The starting design is an antibody Fv, a paired heavy-chain and light-chain variable domain, set against a DUF2442 domain-containing protein from Pseudomonadota. Everything said here about structures, rankings and binding comes from computational prediction, not measurement.

Starting design: VH: DVQLKQSGSSLVQPSQSLSVTCTVSGFYLRFYRVHWVRQSPGKGLEWLGVIYRDGRTKYNAAFISRLSITKDNSKSQVFFKMNSLQARDTAIYYCARSHSAYGAGLYSEYWGQGTSVTVSS VL: DIQVTQTPSSLSASLGGKVTITCKTSQDIYDGLAWYQHKPGKGPRLLIHYSDTLQPGIPSRFSGSGSGRDYSFSISNLEPEDIATYYCLQDYSGYTFGGGTKLEIK

Target: MPPWKALELDWEVVEARVLAHGVFKVKFADGLEGVVRFAPSAYRGVFAKLRDPAEFNKLYVNDYFVTWPGELDLAPDAMHHFIKESGEWLLQ

In silico complex, binder last:
Amino acid sequence: MPPWKALELDWEVVEARVLAHGVFKVKFADGLEGVVRFAPSAYRGVFAKLRDPAEFNKLYVNDYFVTWPGELDLAPDAMHHFIKESGEWLLQ
Amino acid sequence: DVQLKQSGSSLVQPSQSLSVTCTVSGFYLRFYRVHWVRQSPGKGLEWLGVIYRDGRTKYNAAFISRLSITKDNSKSQVFFKMNSLQARDTAIYYCARSHSAYGAGLYSEYWGQGTSVTVSS
Amino acid sequence: DIQVTQTPSSLSASLGGKVTITCKTSQDIYDGLAWYQHKPGKGPRLLIHYSDTLQPGIPSRFSGSGSGRDYSFSISNLEPEDIATYYCLQDYSGYTFGGGTKLEIK
């Protein structure tokens, strides 16, 4: 096992759960927790399907990433950065 | 700072294979998708394929029979191989990192410098 | 497969002028469209994503608009450094570049 695979990075996502349509809570390997919110403008391109709450609710953690079916995911290092800086990440 | 450095230019004979290595720095390769795109005189920019974070790939249907993208996260390297090159494959080949904020789309501000490939006639 | 038709294939315009390039898609892509500038000897440069959102550091004389299947890109106050080939990219389902528009300044 490579050393970097055996180590948790600060911003590896370990838990995520939906709080409401367009809102989920996330916990990182370093214990940081925060909220991610989808502004109405975020539902564009590949994210357009998440305007349906049933699709949004399919969120899960896959290999330390927040993921939805269809190869749709969010970069955990960016998410960690904004949550550490301001307590939440507002996707627009 | 984010960098993608590609192996140098190639002169390839018809029917032979192309191999390009994209070596990355300034980010952890296991957390980003890497796309391959080429620019040819006849067709402009063409998307060739992507390697996902977990090592799975998706290829442009026109290239799927002769294209292979792999990576080694420990070396921070992505390997592009295309077989059976012909004159029409003469192009500049680029690797590009996915955007950090959205992860899903190709739109990327970080590109390799390009690898010029000439297929002799 | 989503088809992308970019028009025109080439443009010639005067310094200080304005040009407009269009991309039409074979289905709705929900603003999943980006615009790139490509110059010889350099990697492609992202100008606009999500149809109308300017990348940081890109001058406001570049603009994008559109929705559904019809998207437009414009450059106002043309400058010599704008000589390039411009491409749209849909990335809603798969990844498809438009055919490109070669811009010349006369």

Numbering runs sequentially along each chain, without an antibody numbering scheme. In CDR-H1, heavy-chain Tyr28 and Phe31 rest on the target's helical Leu9 and Trp11, with Phe31 also reaching its strand residue Phe65. Heavy-chain Arg30, Arg33, Arg53 and Arg56 form salt bridges among the target's Glu12, Glu71 and Asp73. CDR-H3 lies against the target's Val46, Phe47 and Leu72, while the light chain meets its loop at Arg44 and Gly45. The starting design is the first running best.

What happens when heavy-chain alanine 101 goes to glycine and glycine 105 to aspartate? The design ranks higher, and both mutations are carried forward. Ala101 only grazed the target's Leu74, neither new residue makes a steady contact, and heavy-chain Ala104 leaves the target's Val46. The contacts do not explain the gain, which may come from the shape of CDR-H3, where both positions sit.

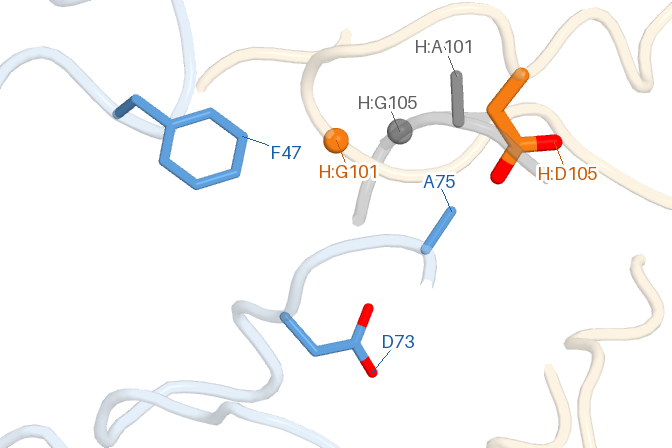
Heavy-chain alanine 101 to glycine and glycine 105 to aspartate near target Phe47, Asp73 and Ala75, with the old binder laid onto the new pose, old side chains gray, new ones orange and target residues blue. Dashes in these pictures mark polar contacts in a single prediction; the text goes by what most predictions agree on, which may be fewer bonds.

How does heavy-chain tyrosine 28 to arginine fare alongside light-chain glycine 32 to serine? It ranks lower than the running best. Arg28 lies against the target's Glu8, giving up the tyrosine's packing on Leu9, and Ser32 only brushes the target's Gly45 and Val46. Heavy-chain Tyr102 also loses the target's Leu91. Reduced hydrophobic contact is a plausible cause, though either mutation could be responsible.

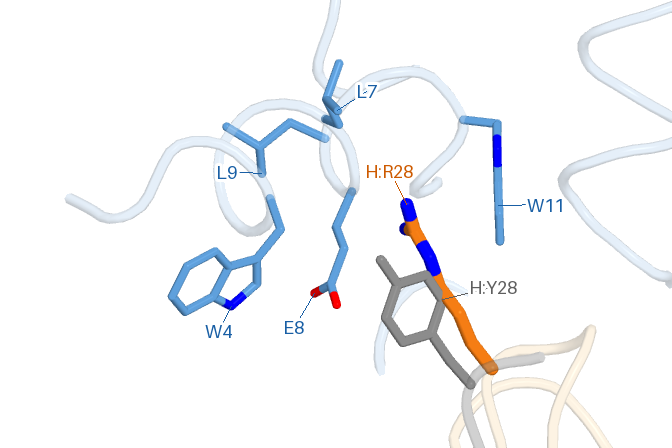
Heavy-chain tyrosine 28 to arginine, with target Trp4, Glu8, Leu9 and Trp11.

What about heavy-chain phenylalanine 31 to valine with light-chain aspartate 31 to histidine? This design ranks far lower, and the prediction finds no reliable placement for it. Phe31 spanned the target's Leu9, Trp11, Glu12 and Phe65, a broad surface for a short valine to cover. The light-chain aspartate, which lay against the target's Arg44, is gone too, so the cause remains open.

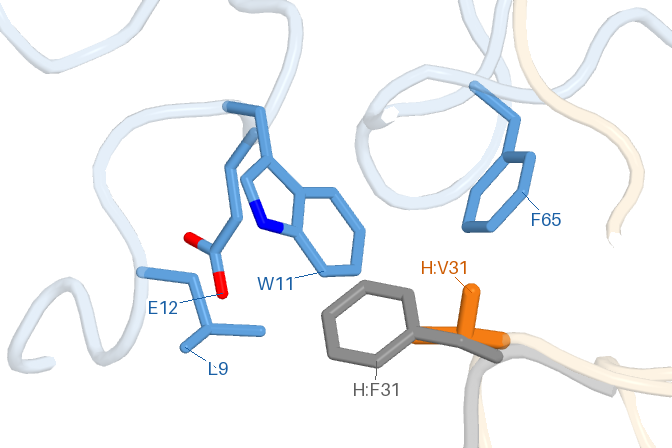
Heavy-chain phenylalanine 31 to valine, laid onto the earlier design's pose beside target Leu9, Trp11, Glu12 and Phe65.

Suppose heavy-chain tyrosine 28 goes to phenylalanine and phenylalanine 31 to methionine: what then? The rank is about the same, and the running best stays. Phe28 keeps the target's Leu9 and adds Trp4. Met31 holds the target's Trp11 and Phe65 but releases Leu9 and Glu12, while heavy-chain Arg30 loses a salt bridge to the target's Asp63. Long, flexible methionine seems able to stand in for a ring, at least beside Phe28.

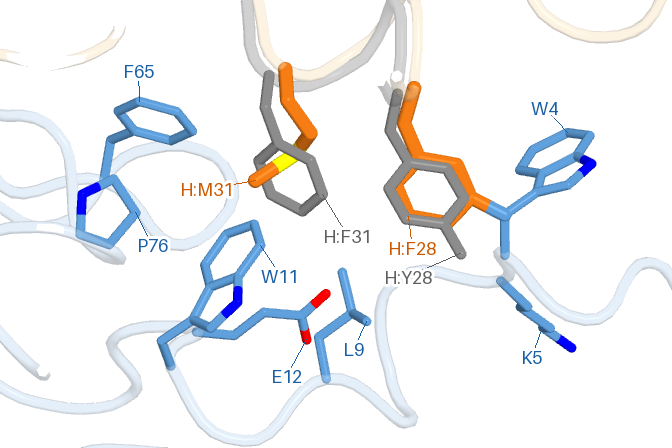
Heavy-chain tyrosine 28 to phenylalanine and phenylalanine 31 to methionine, with target Trp4, Leu9, Trp11 and Phe65.

Where does heavy-chain phenylalanine 31 to glutamate, paired with serine 100 to phenylalanine, place the design? Far lower than the running best. Glu31 retains only the target's Trp11, and heavy-chain Tyr28 and Arg30 lose the target's Leu9 and Asp63, respectively. Phe100 does settle against the target's Ala75. A carboxylate probably suits this hydrophobic patch and its acidic rim poorly, although the added bulk in CDR-H3 may also cost something.

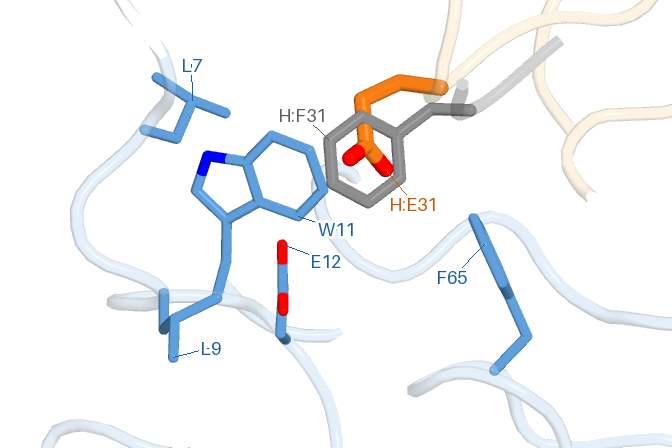
Heavy-chain phenylalanine 31 to glutamate, with target Leu9, Trp11, Glu12 and Phe65.

What does heavy-chain serine 100 to proline do alone? It ranks higher and becomes the running best. Where the serine merely skimmed the target's Asp73 and Ala75, proline packs against Phe65, and neighbouring heavy-chain His99 gains the target's Ala75. Heavy-chain Arg30 and Phe31 both let go of the target's Glu12. Proline offers a compact nonpolar surface and restricts the backbone, so it may hold CDR-H3 in a suitable shape.

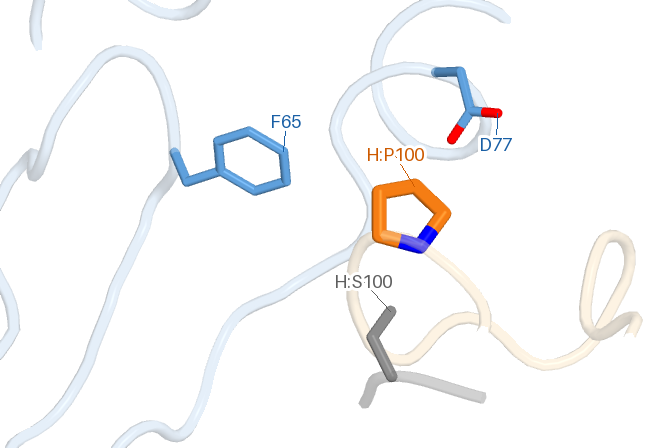
Heavy-chain serine 100 to proline near target Phe65 and Asp77, with the old binder laid onto the new pose.

How do light-chain glycine 32 to isoleucine and tyrosine 92 to arginine work out together? The pair ranks far lower, with no dependable model of the complex. Gly32 lay just within reach of the target's Gly45, and Tyr92 rested on it. A branched side chain might crowd that loop, or arginine might be unwelcome near the target's Arg44, but neither idea can be checked without a pose.

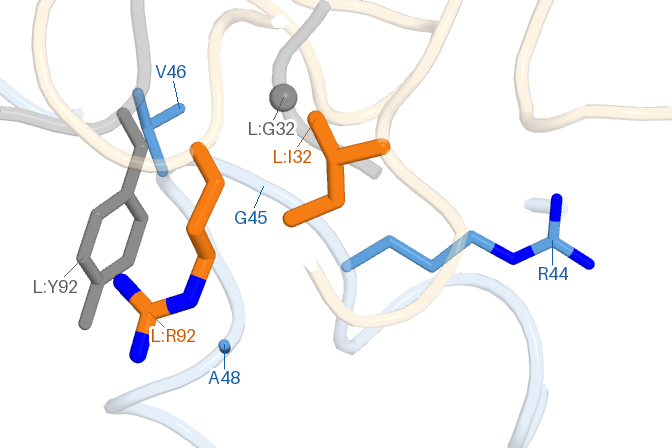
Light-chain glycine 32 to isoleucine and tyrosine 92 to arginine, with target Arg44, Gly45, Val46 and Ala48.

What follows from heavy-chain tyrosine 52 to glutamate, in CDR-H2? The design ranks lower. Glu52 still lies against the target's Glu71, but now brings a negative charge up to it, and repulsion is a likely contributor. Heavy-chain Lys58 gains a salt bridge to that glutamate, while heavy-chain Phe31, Arg53 and His99 lose contacts with the target's Tyr64, Asn62 and Ala75, respectively.

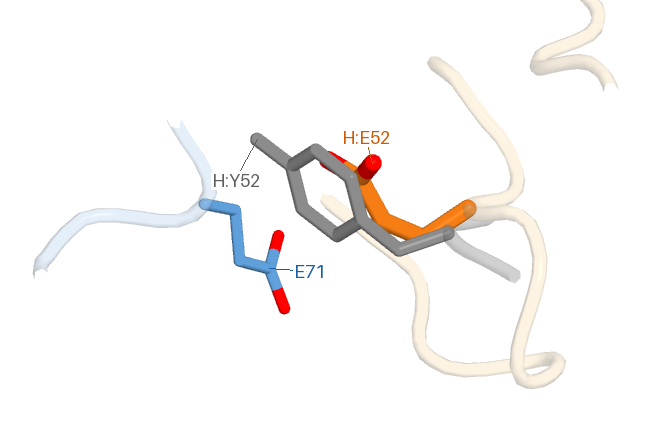
Heavy-chain tyrosine 52 to glutamate, with target Glu71.

What is the effect of heavy-chain arginine 56 to lysine plus light-chain tyrosine 50 to lysine? The rank hardly moves, and neither is kept. Lys56 loses the salt bridge to the target's Glu71. Lys50 preserves the packing on the target's Arg44 and adds a backbone hydrogen bond, but puts positive charges close together. Either these changes matter little or they cancel.

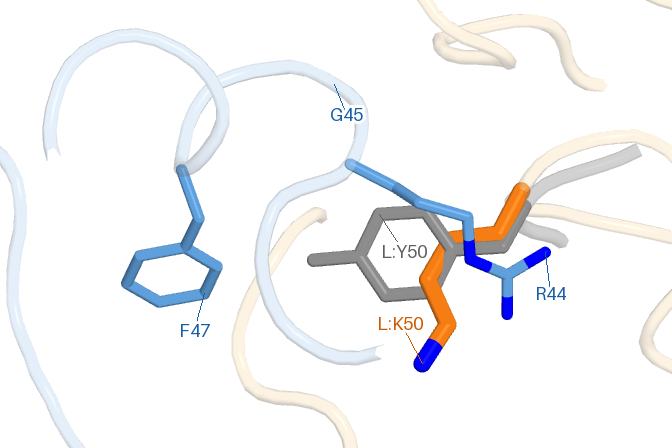
Light-chain tyrosine 50 to lysine, with target Arg44, Gly45 and Phe47.

And heavy-chain arginine 53 to lysine with light-chain tyrosine 50 to tryptophan? This combination ranks lower. Lys53 keeps the salt bridge to the target's Asp73 and the packing on Phe65, but loses arginine's hydrogen bond to the Asn62 backbone. Trp50 spreads over the target's Ala42, Arg44 and Phe47. The pose shifts, and heavy-chain His99 and Pro100 leave the target's Ala75 and Phe65. Arginine's broader hydrogen-bonding group may matter, or the larger ring may displace the antibody.

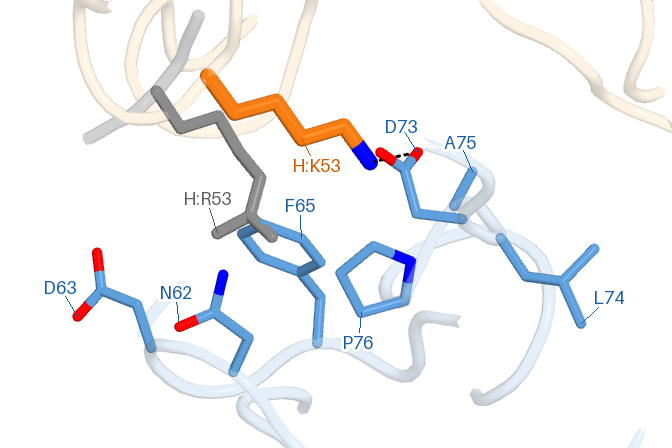
Heavy-chain arginine 53 to lysine, with target Asn62, Phe65 and Asp73.

How does heavy-chain arginine 33 to isoleucine compare? It ranks about level, leaving the running best unchanged. The salt bridge to the target's Asp73 and the hydrogen bond to its Glu71 backbone both vanish, and Ile33 makes no lasting contact. Heavy-chain Arg53 gains a hydrogen bond to the target's Thr67, which may compensate. A convincing-looking salt bridge can thus be dispensable in these predictions.

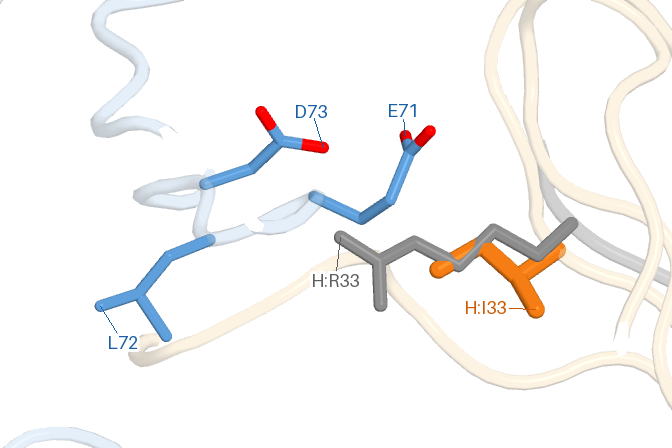
Heavy-chain arginine 33 to isoleucine, with target Glu71, Leu72 and Asp73.

What comes of light-chain isoleucine 29 to histidine and aspartate 31 to tyrosine, both in CDR-L1? The design ranks far lower and cannot be placed with confidence. Ile29 had slight contact with the target's Gly45, and Asp31 lay against its Arg44. Both designs replacing this aspartate have lost a reliable pose, hinting that a small acidic residue suits the spot, but each carries a second mutation.

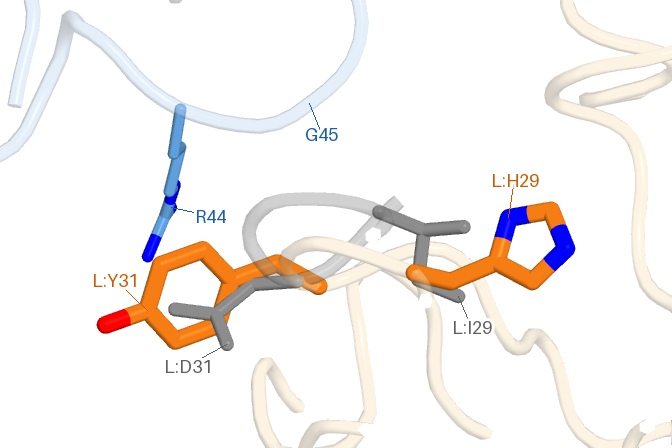
Light-chain isoleucine 29 to histidine and aspartate 31 to tyrosine, with target Arg44 and Gly45.

How does the design respond to heavy-chain phenylalanine 31 to tyrosine and aspartate 54 to threonine? It ranks higher, and both mutations join the running best. Tyr31 keeps the target's Trp11 and Phe65, trades Tyr64 for Leu9 and hydrogen-bonds to Glu12. Thr54 replaces a negative charge near the target's Glu71 with packing and a hydrogen bond. Heavy-chain Arg53 adds a hydrogen bond to the target's Asn62 and heavy-chain Tyr102 reaches its Trp89, though heavy-chain His99 and Pro100 lose Ala75 and Phe65. Both new hydroxyl groups plausibly suit the acidic surface, and the credit cannot be divided.

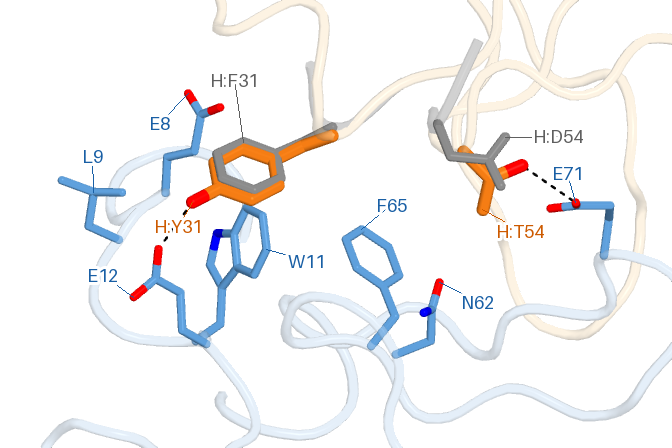
Heavy-chain phenylalanine 31 to tyrosine and aspartate 54 to threonine, with target Leu9, Trp11, Glu12, Phe65 and Glu71.

What if heavy-chain tyrosine 31 goes to isoleucine and proline 100 to leucine? The result ranks lower. Ile31 holds the target's Trp11 and Phe65 but loses Leu9 and the hydrogen bond to Glu12. Pro100 had come to rest on the target's Ala75, whereas Leu100 finds no steady partner. Heavy-chain Arg30 switches from the target's Asp63 to Glu12, and heavy-chain Tyr102 leaves its Trp89. Shorter reach at 31 and a looser CDR-H3 could each contribute.

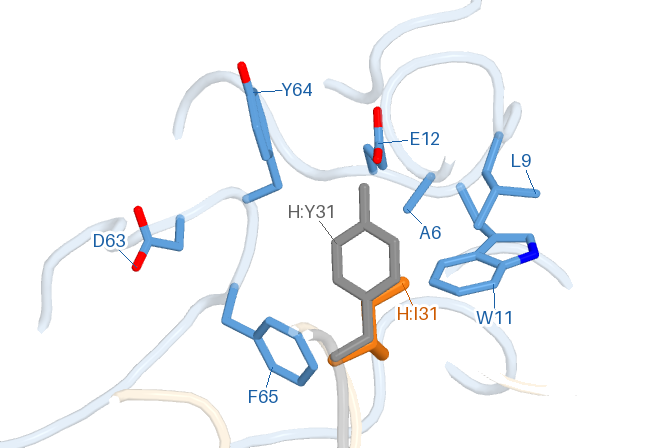
Heavy-chain tyrosine 31 to isoleucine, with target Leu9, Trp11, Glu12 and Phe65.

Where do heavy-chain phenylalanine 27 to tyrosine and arginine 56 to glycine leave things? At much the same rank, so neither is adopted. Position 27 has no consistent target contact with either ring. Gly56 gives up the packing and salt bridge with the target's Glu71. Together with the earlier lysine, this suggests that the bridge adds little to predicted binding.

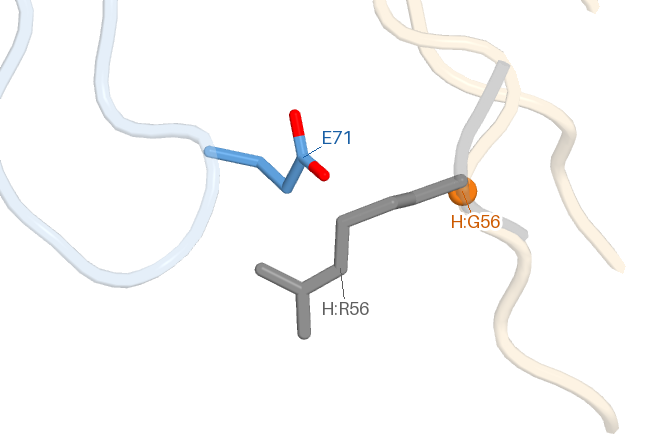
Heavy-chain arginine 56 to glycine, with target Glu71.

What happens with heavy-chain tyrosine 31 to valine and arginine 33 to serine? The design ranks far lower. Val31 keeps only the target's Trp11 and Phe65, and Ser33 loses the links to its Glu71 and Asp73. The pose moves, and heavy-chain Arg30 and Arg53 lose bonds to the target's Asp63 and Asn62. Since isoleucine was tolerated at 33, valine is the stronger suspect, though serine is untested alone. Methionine at 31 touched the same target residues without a drop, so side-chain length and shape may matter beyond which residues are contacted.

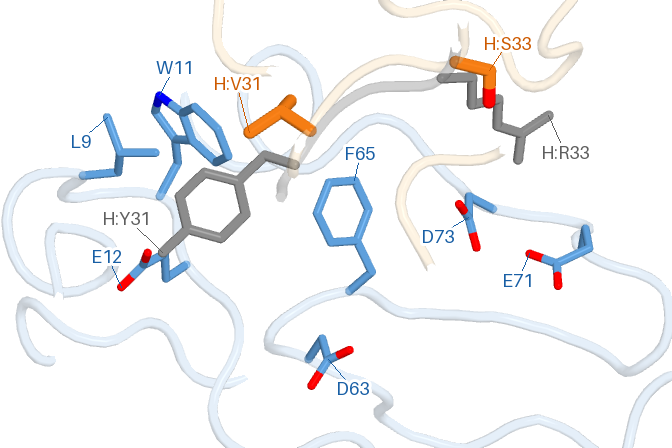
Heavy-chain tyrosine 31 to valine and arginine 33 to serine, with target Trp11, Phe65, Glu71 and Asp73.

How does light-chain aspartate 52 to glutamate, in CDR-L2, turn out? Its rank is essentially unchanged, and the aspartate stays. Asp52 formed a salt bridge with the target's Arg44 at the start but by now only grazes it. Glu52 makes no steady contact, so there seems to be little to lose here.

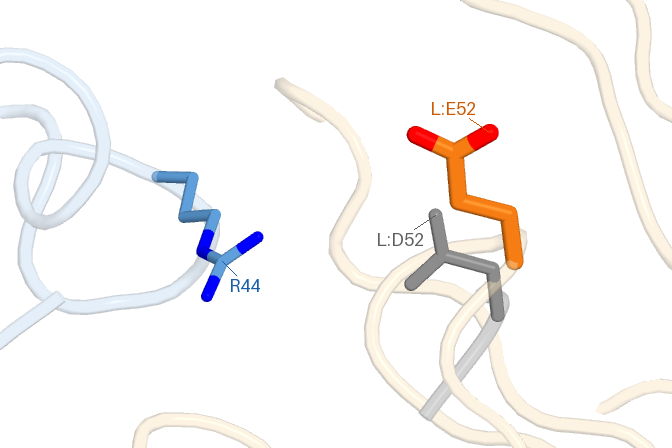
Light-chain aspartate 52 to glutamate, with target Arg44.

What about heavy-chain tyrosine 52 to arginine with glycine 101 to alanine? This design ranks lower. Arg52 keeps the packing on the target's Glu71 and adds a salt bridge, while Ala101 lightly touches the target's Ala75. These contacts do not explain the drop. With both charges at 52 appearing in lower-ranked designs, the tyrosine ring may simply fit better. Restoring alanine also undoes part of an earlier favorable pair, which could equally be the cause.

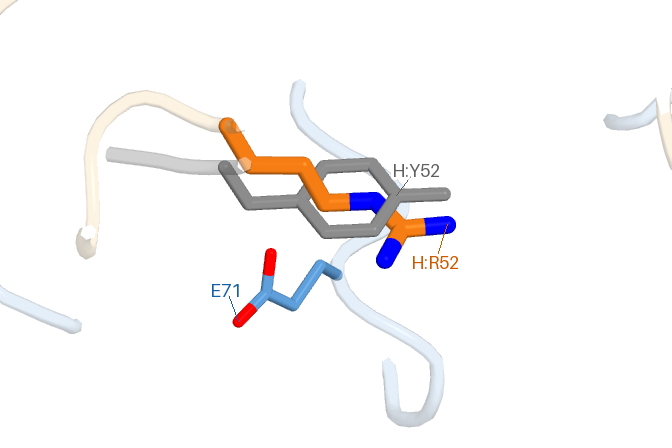
Heavy-chain tyrosine 52 to arginine, with target Glu71.

The best design overall carries heavy-chain phenylalanine 31 to tyrosine, aspartate 54 to threonine, serine 100 to proline, alanine 101 to glycine and glycine 105 to aspartate, with the light chain unchanged. It ranks far higher than the start, and its interface is confidently predicted.

Final design: VH: DVQLKQSGSSLVQPSQSLSVTCTVSGFYLRYYRVHWVRQSPGKGLEWLGVIYRTGRTKYNAAFISRLSITKDNSKSQVFFKMNSLQARDTAIYYCARSHPGYGADLYSEYWGQGTSVTVSS VL: DIQVTQTPSSLSASLGGKVTITCKTSQDIYDGLAWYQHKPGKGPRLLIHYSDTLQPGIPSRFSGSGSGRDYSFSISNLEPEDIATYYCLQDYSGYTFGGGTKLEIK

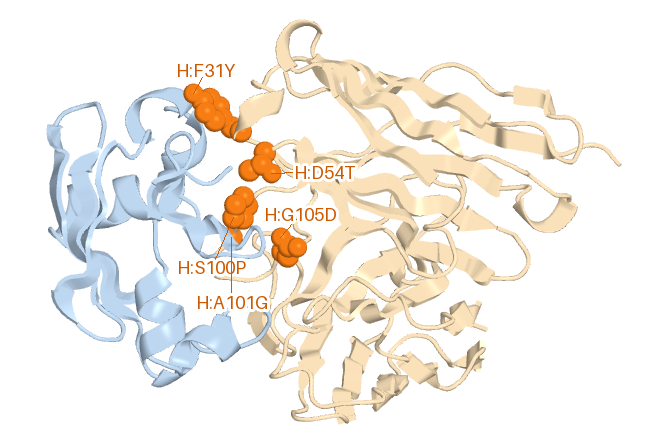
The whole final complex, with the target pale blue, the binder pale orange and side chains that differ from the start as orange spheres.

Against this target, the predictions favor aromatic cover for the patch formed by Leu9, Trp11 and Phe65. That means a ring at heavy-chain 28 and a large residue at heavy-chain 31, where tyrosine also reaches the target's Glu12. Designs with valine, isoleucine or glutamate at 31 all rank lower, though always with another mutation present.

Around the target's Glu71, they favor neutral hydroxyl-bearing residues, heavy-chain Tyr52 and Thr54, and disfavor nearby negative charge. Heavy-chain Arg53, which links the target's Asn62, Phe65, Thr67 and Asp73, looks worth keeping, whereas the salt bridges from heavy-chain Arg33 and Arg56 each appear replaceable. In CDR-H3, they favor Pro100, the clearest single gain, along with Gly101 and Asp105, in a loop that sets Tyr102 on the target's Trp89 and Leu91.

At the target's Arg44 and Gly45, the predictions favor keeping light-chain Tyr30, Tyr50 and Tyr92 in place, and avoiding bulky replacements for light-chain Asp31 and Gly32, which appear only in designs with no reliable pose.